Q: The target is a GNAT family acetyltransferase from Halobacillus: MIREAVIDDANNLAELMKTLGYPATENEMRRRLEVILPHNDFKTFVYDSTEGVIGMIGMSFSYAYHTDSPHVRVIAFVVDRKHQGEGVGRLLMKEAEQWSEVKGDKTIQLNSGNRKEREVTHKIYEGFGFVGKATGFYKKL

The starting nanobody, numbered sequentially along its chain, is: QVQLQESGGGLVQAGGSLRLSCAVSGITGGIYNAYWYRQAPGKQRELVAIIYDSGNTAYADSAKGRFTISRDNTKNTVYLQMDNLKPEDTAVYYCNALVYDEEYWGQGTQVTVSS

Modelled complex:
Amino acid sequence: MIREAVIDDANNLAELMKTLGYPATENEMRRRLEVILPHNDFKTFVYDSTEGVIGMIGMSFSYAYHTDSPHVRVIAFVVDRKHQGEGVGRLLMKEAEQWSEVKGDKTIQLNSGNRKEREVTHKIYEGFGFVGKATGFYKKL
Amino acid sequence: QVQLQESGGGLVQAGGSLRLSCAVSGITGGIYNAYWYRQAPGKQRELVAIIYDSGNTAYADSAKGRFTISRDNTKNTVYLQMDNLKPEDTAVYYCNALVYDEEYWGQGTQVTVSS
């Protein structure tokens, strides 16, 4: 079942972040969720199953200087390894697209690393209709 | 089998109100998330309103302040209250819902707003 995330999902979401390659403690995840979940410019959906929370998609919304359309960026999208290929990701993505559409967005974006171990993930995003377009630049301050 | 049936459409004068209903039948559980779409002649179908399982709602800019989505889980029914209707609200309105992790659509109900 797709539902909005709640703060008590912190432990399950921390475990899902491990699958995404970003391990976190429950306490670290809870602190992040305390900022994210009440913020109107973020939206987080989970797939809640009889086995617990097995997938999530998290997004941010922002305005842009270069166009009138706002932007929605998928900032986390992960399904538990045991449940990949069961349609959970498609349900999560569909819900994200509906939220994006109602916010007036015509384009959903995400950033994914260019390293080799991300090539399978890039194919998954292409299957959802994403097209790779840009290089990210990062500067430590 | 799961079916969604819209009702409550019709002809109304500008400034008037209509209440659309979407009855969900063929289920023993509740409706999870529900959506109202509309499609005017020659235009793409557009999302108008969302109601989540939590009761939180979201609205397209064209609907904010005039339309209210709600539901009654005891009747498995989703509503769209439409106030201060304008001729540009003329469209076929479609109910959409997730039931048992599958997406279902109604057949639509016509709303016509005359000036």

A: All structures and binding effects here are predicted by computer rather than measured in a laboratory.

Q: What happens when the binder's CDR2 takes Asn56 to Ser and Ala58 to Val?

A: The pair is expected to help greatly, and this mutant becomes the reference. Ser56 gives up the hydrogen bond and packing that Asn56 had with the target's Glu4. Val58 packs against the target's Val102, which alanine only grazed. That hydrophobic contact may explain the gain, but neither mutation is tried alone.

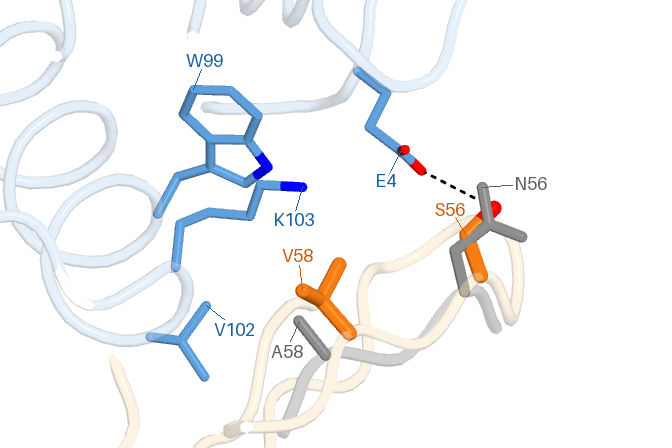
Asn56 to Ser and Ala58 to Val near the target's Glu4 and Val102, with old side chains gray, new ones orange and target residues blue. In every panel, a dashed line is a polar contact in that particular model; the description keeps to bonds found in a majority of the models.

Q: What about Asp101 to Trp, in the binder's CDR3?

A: It is expected to hurt badly. Asp101 hydrogen-bonds to the target's Tyr47 and packs against that residue and Leu91. With tryptophan, no reliable binding pose emerges, perhaps because the site has little room for a larger side chain.

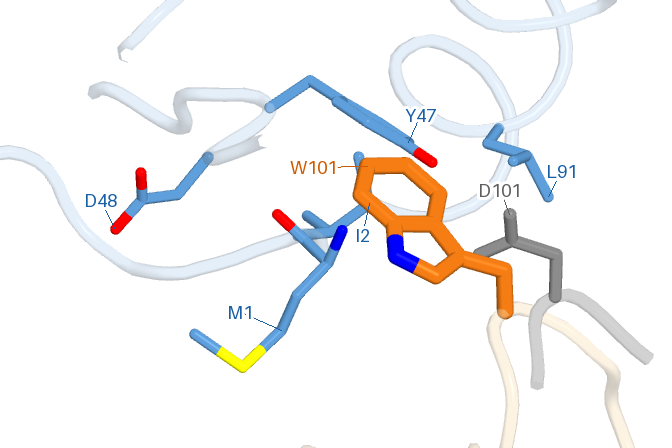
Asp101 to Trp, overlaid on the reference pose near the target's Tyr47 and Leu91.

Q: And Asn33 to Arg, in CDR1?

A: This should hurt severely. Asn33 hydrogen-bonds to the target's Glu95 and the backbone of its Ile2. Arginine could in principle pair with glutamate, but the mutant has no dependable pose, suggesting that the short amide fits better.

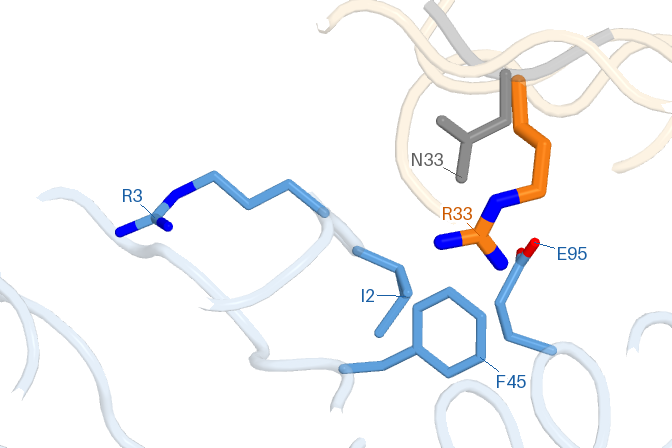
Asn33 to Arg, overlaid on the reference pose near the target's Ile2 and Glu95.

Q: How does Asn33 to Asp fare?

A: It is expected to hurt heavily, and the pose is again uncertain. Aspartate keeps the size but loses the amide's hydrogen-bond donor and brings a negative charge beside the target's Glu95. Size alone is apparently not enough.

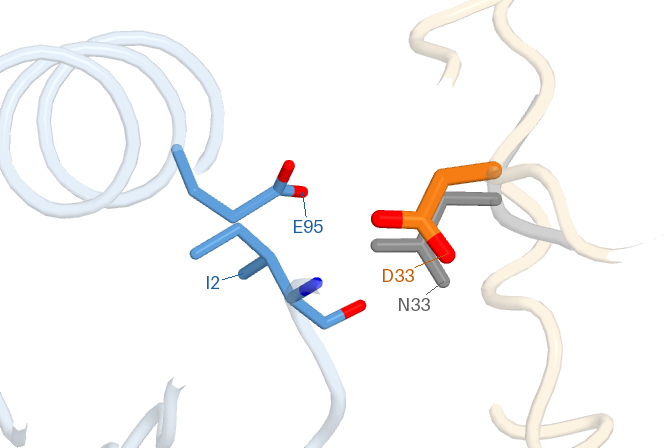
Asn33 to Asp, overlaid on the reference pose near the target's Ile2 and Glu95.

Q: What does Tyr35 to Val do in CDR1?

A: The prediction is that it hurts a great deal. Tyr35 hydrogen-bonds to Glu95 and Gln98 on a target helix and packs against Gln98. Valine lacks both the reach and the hydroxyl, which may be why no convincing pose remains.

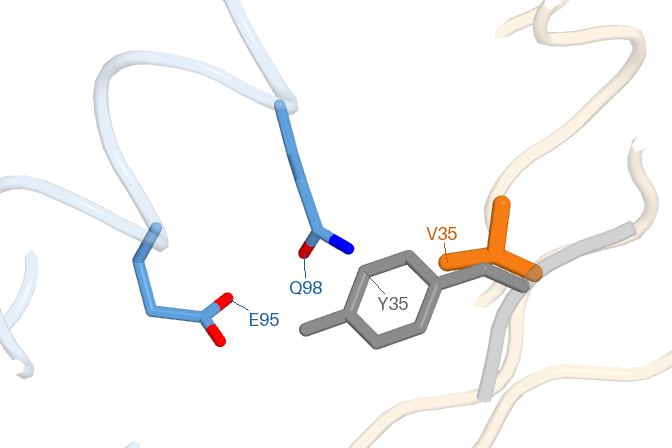
Tyr35 to Val beside the target's Glu95 and Gln98.

Q: And Tyr59 to Met, in CDR2?

A: It is expected to make little difference, so the reference keeps tyrosine. Either side chain only brushes the target's Val102. The binder's Ile50 gains packing against the target's Gln98, with no evident benefit.

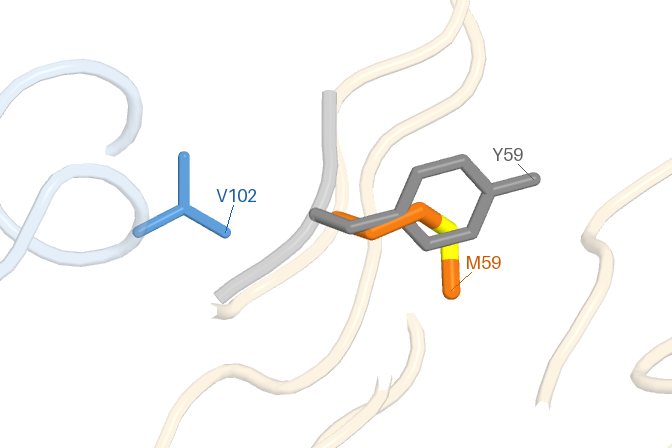
Tyr59 to Met near the target's Val102.

Q: Suppose Tyr35 to Thr comes with Tyr59 to Ile?

A: Together they should hurt badly, leaving no trustworthy pose. Threonine has a hydroxyl but is probably too short to reach the target's Glu95 and Gln98 as Tyr35 does. The valine result points to position 35, though Ile59 may contribute.

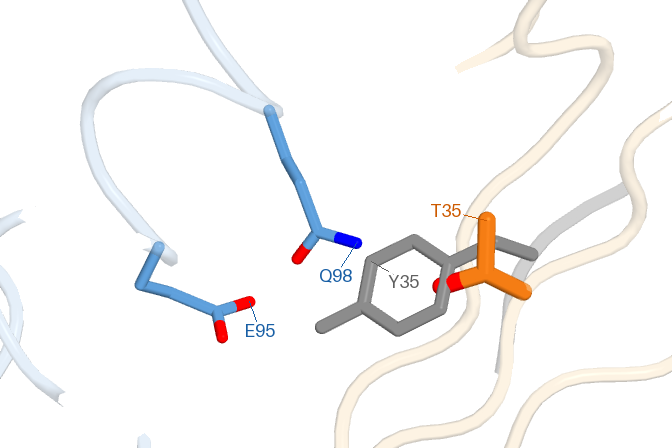
Tyr35 to Thr beside the target's Glu95 and Gln98.

Q: What of Asn33 to Tyr with Asp101 to Phe?

A: This mutant is expected to hurt greatly and cannot be placed reliably. Rings replace two short polar side chains that hydrogen-bond to the target's Ile2, Glu95 and Tyr47. Either mutation could be responsible.

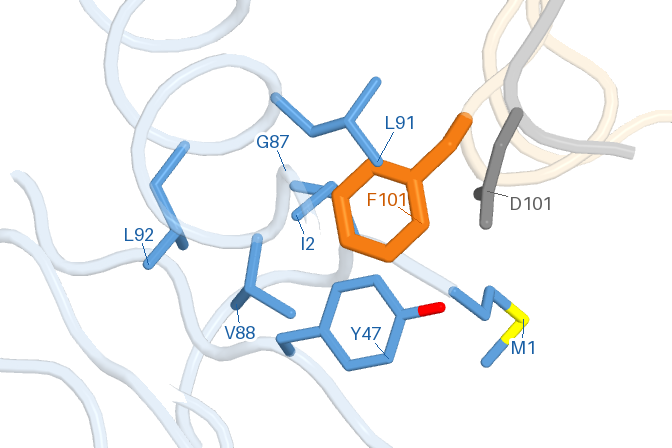
Asp101 to Phe, overlaid on the reference pose near the target's Tyr47 and Leu91.

Q: How about Ile50 to Leu and Ser56 to Trp, both in CDR2?

A: The combination is predicted to hurt severely. Ile50 packs against the target's Val102, while Ser56 lies just within reach of its Glu4. The mutant's pose is unresolved; altered branching at 50 or added bulk at 56 might be the cause.

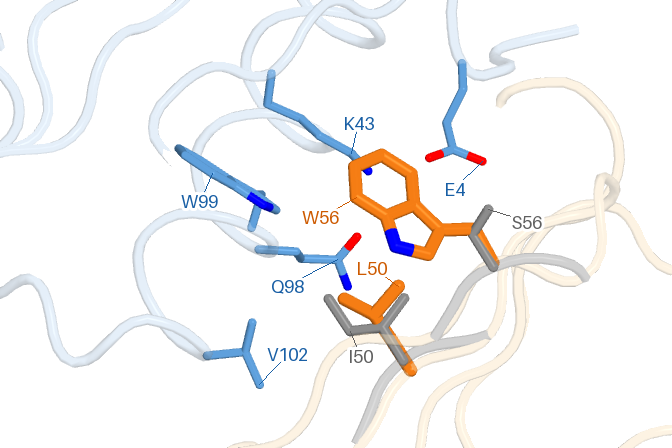
Ile50 to Leu and Ser56 to Trp, overlaid on the reference pose near the target's Glu4 and Val102.

Q: What does Tyr32 to Asn do in CDR1?

A: It is expected to help, and it joins the reference. Tyr32 packed against the target's Met1. Asparagine keeps that contact and adds a hydrogen bond to the backbone of the target's Ile2. A small amide suits the exposed backbone of a strand, which plausibly explains the gain.

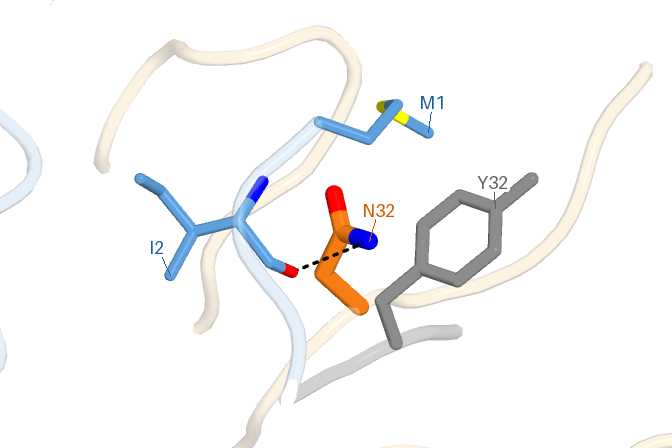
Tyr32 to Asn beside the target's Met1 and Ile2.

Q: And Ile50 to Phe with Asp53 to Glu, in CDR2?

A: They should hurt heavily, and no clear pose emerges. Asp53 has no steady target contact to lose, whereas a ring at 50 may crowd the spot where isoleucine meets the target's Val102. Their separate effects are unknown.

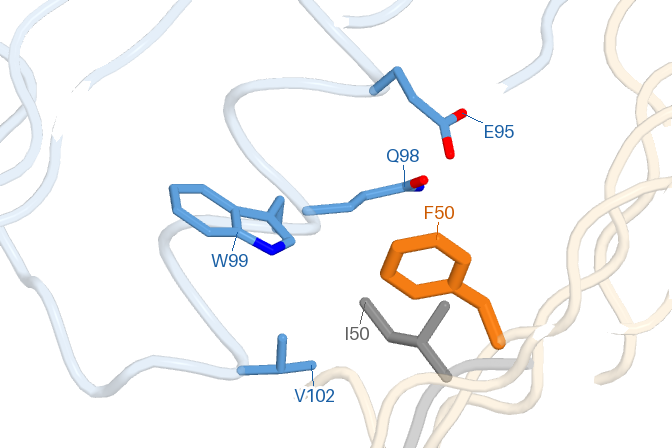
Ile50 to Phe near the target's Gln98, Trp99 and Val102.

Q: What about Asn32 to Ile with Tyr52 to Phe?

A: The pair is expected to hurt badly, with the pose left in doubt. Isoleucine's side chain cannot hydrogen-bond to the backbone of the target's Ile2. Phenylalanine removes the hydroxyl from a CDR2 ring that packs against the target's Glu4, Lys43 and Phe45. Either loss could matter.

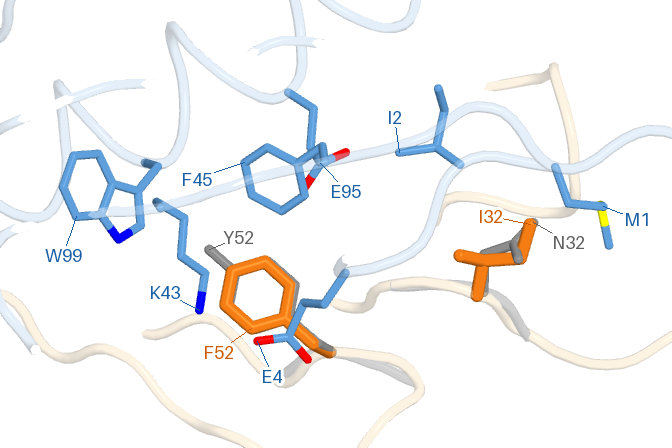
Asn32 to Ile and Tyr52 to Phe, overlaid on the reference pose near the target's Ile2, Glu4, Lys43 and Phe45.

Q: How does Ser56 to Arg do?

A: It is predicted to hurt greatly. Serine makes only glancing contact with the target's Glu4, and despite arginine's complementary charge, the mutant has no reliable pose. A large side chain may not fit here.

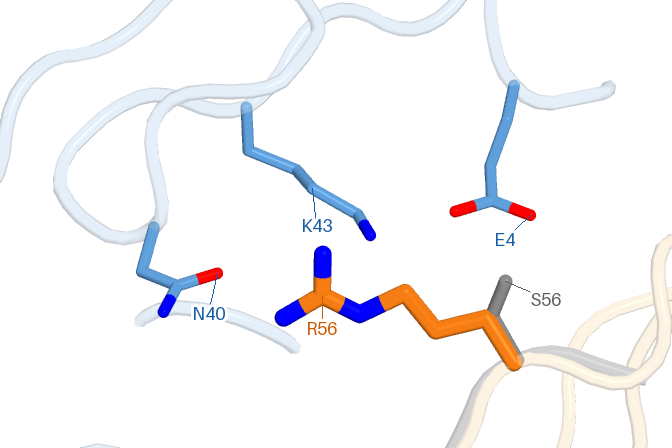
Ser56 to Arg, overlaid on the reference pose near the target's Glu4 and Lys43.

Q: And the binder's Asp101 to Glu?

A: Expect it to hurt severely. Glutamate keeps the hydrogen bond to the target's Tyr47 and the packing against Tyr47 and Leu91, so the contacts do not explain the result. The extra methylene may strain the fit.

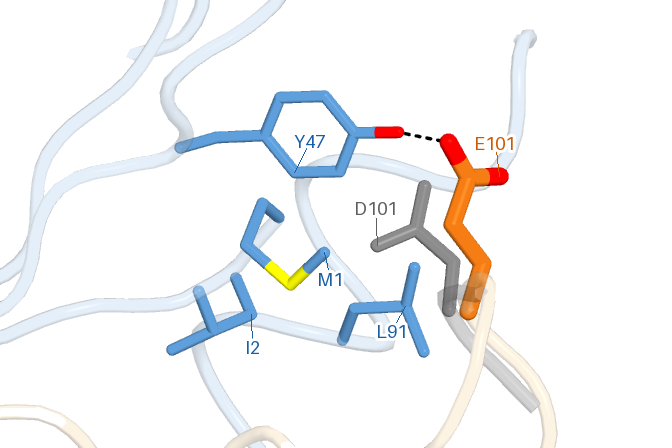
Asp101 to Glu beside the target's Tyr47 and Leu91.

Q: What happens with Asp53 to Ser and Asp101 to Arg?

A: They are expected to hurt heavily, leaving no credible pose. Asp53 makes no lasting target contact, while Arg101 brings length and the opposite charge beside the target's Tyr47. Earlier results make position 101 the likelier cause.

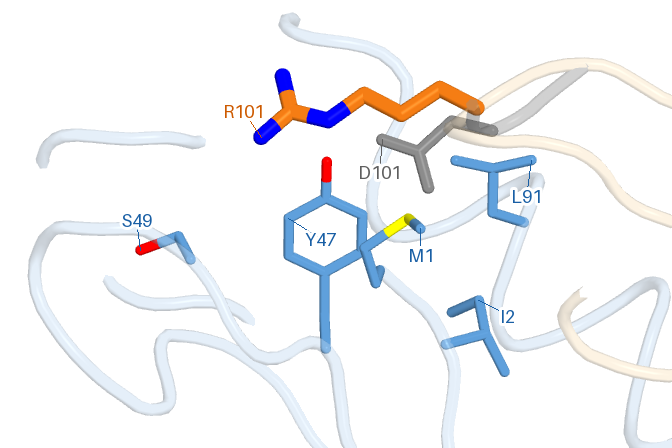
Asp101 to Arg, overlaid on the reference pose near the target's Tyr47 and Leu91.

Q: What about Asp53 to Leu?

A: This one should help, and it is carried into the reference. Where aspartate had no steady contact, leucine lightly touches the target's Met1. A nonpolar neighbor may suit methionine, though so faint a contact hardly explains the whole gain.

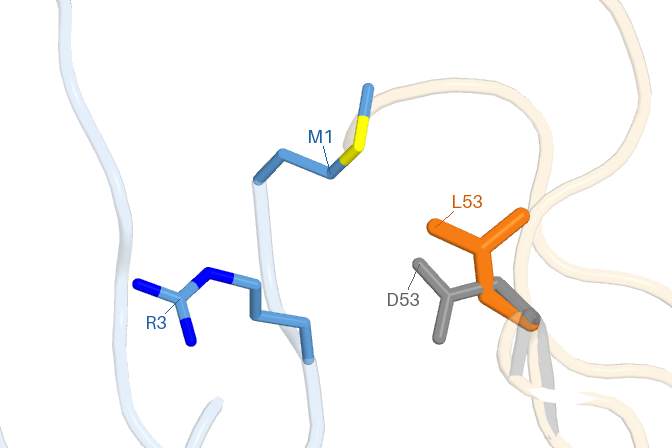
Asp53 to Leu near the target's Met1 and Arg3.

Q: And Asn33 to Tyr with Val58 to Asp?

A: The pair is expected to hurt badly, and the pose becomes uncertain. It replaces the amide that hydrogen-bonds to the target's Glu95 and puts a charge against its hydrophobic Val102. Both are plausible causes.

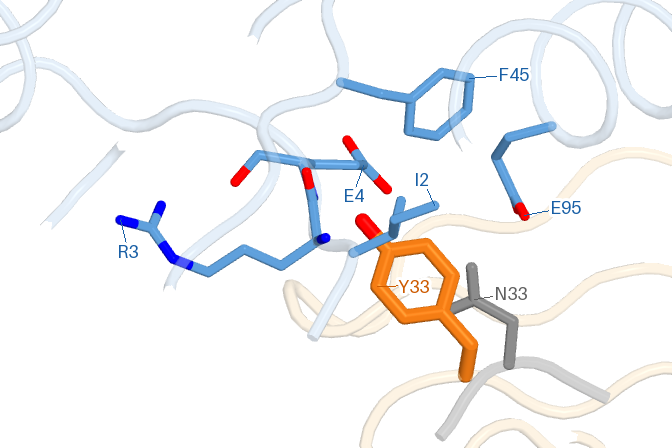
Asn33 to Tyr near the target's Ile2, Phe45 and Glu95.

Q: Which design comes out best?

A: The one carrying Tyr32 to Asn, Asp53 to Leu, Asn56 to Ser and Ala58 to Val, which together are expected to help greatly relative to the start. Its sequence is: QVQLQESGGGLVQAGGSLRLSCAVSGITGGINNAYWYRQAPGKQRELVAIIYLSGSTVYADSAKGRFTISRDNTKNTVYLQMDNLKPEDTAVYYCNALVYDEEYWGQGTQVTVSS

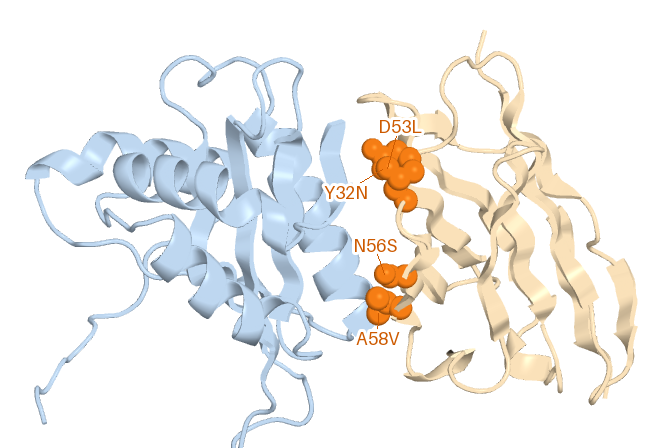
The final complex, with the target pale blue, the binder pale orange and the mutated side chains as orange spheres.

Q: What does this target want from a binder?

A: Along the target's helix, the predictions favor precise polar contacts next to hydrophobic packing. The binder's Asn33 and Tyr35 hydrogen-bond to Glu95, and its Tyr35, Tyr37 and Asn96 to Gln98, while its Glu103 forms a salt bridge with Lys94. The binder's aliphatic Leu47, Ile50 and Val58 cover the target's Val102. Of these, positions 37, 47, 96 and 103 are never varied, so only their modelled contacts speak for them.

On the target's strands, the predictions favor a small amide at binder position 32 for the Ile2 backbone, leucine at 53 near Met1, and aspartate at 101 for Tyr47. The binder's Tyr52 rests on Glu4, Lys43 and Phe45, its Ser54 hydrogen-bonds to Glu4, and its Tyr100 packs against Met1.

They argue against replacing the binder's Asn33, shortening Tyr35, lengthening Asp101 even by one carbon, or adding bulk at 56. Reshaping Ile50 or putting a charge at 58 also looks risky, though that evidence comes only from double mutants.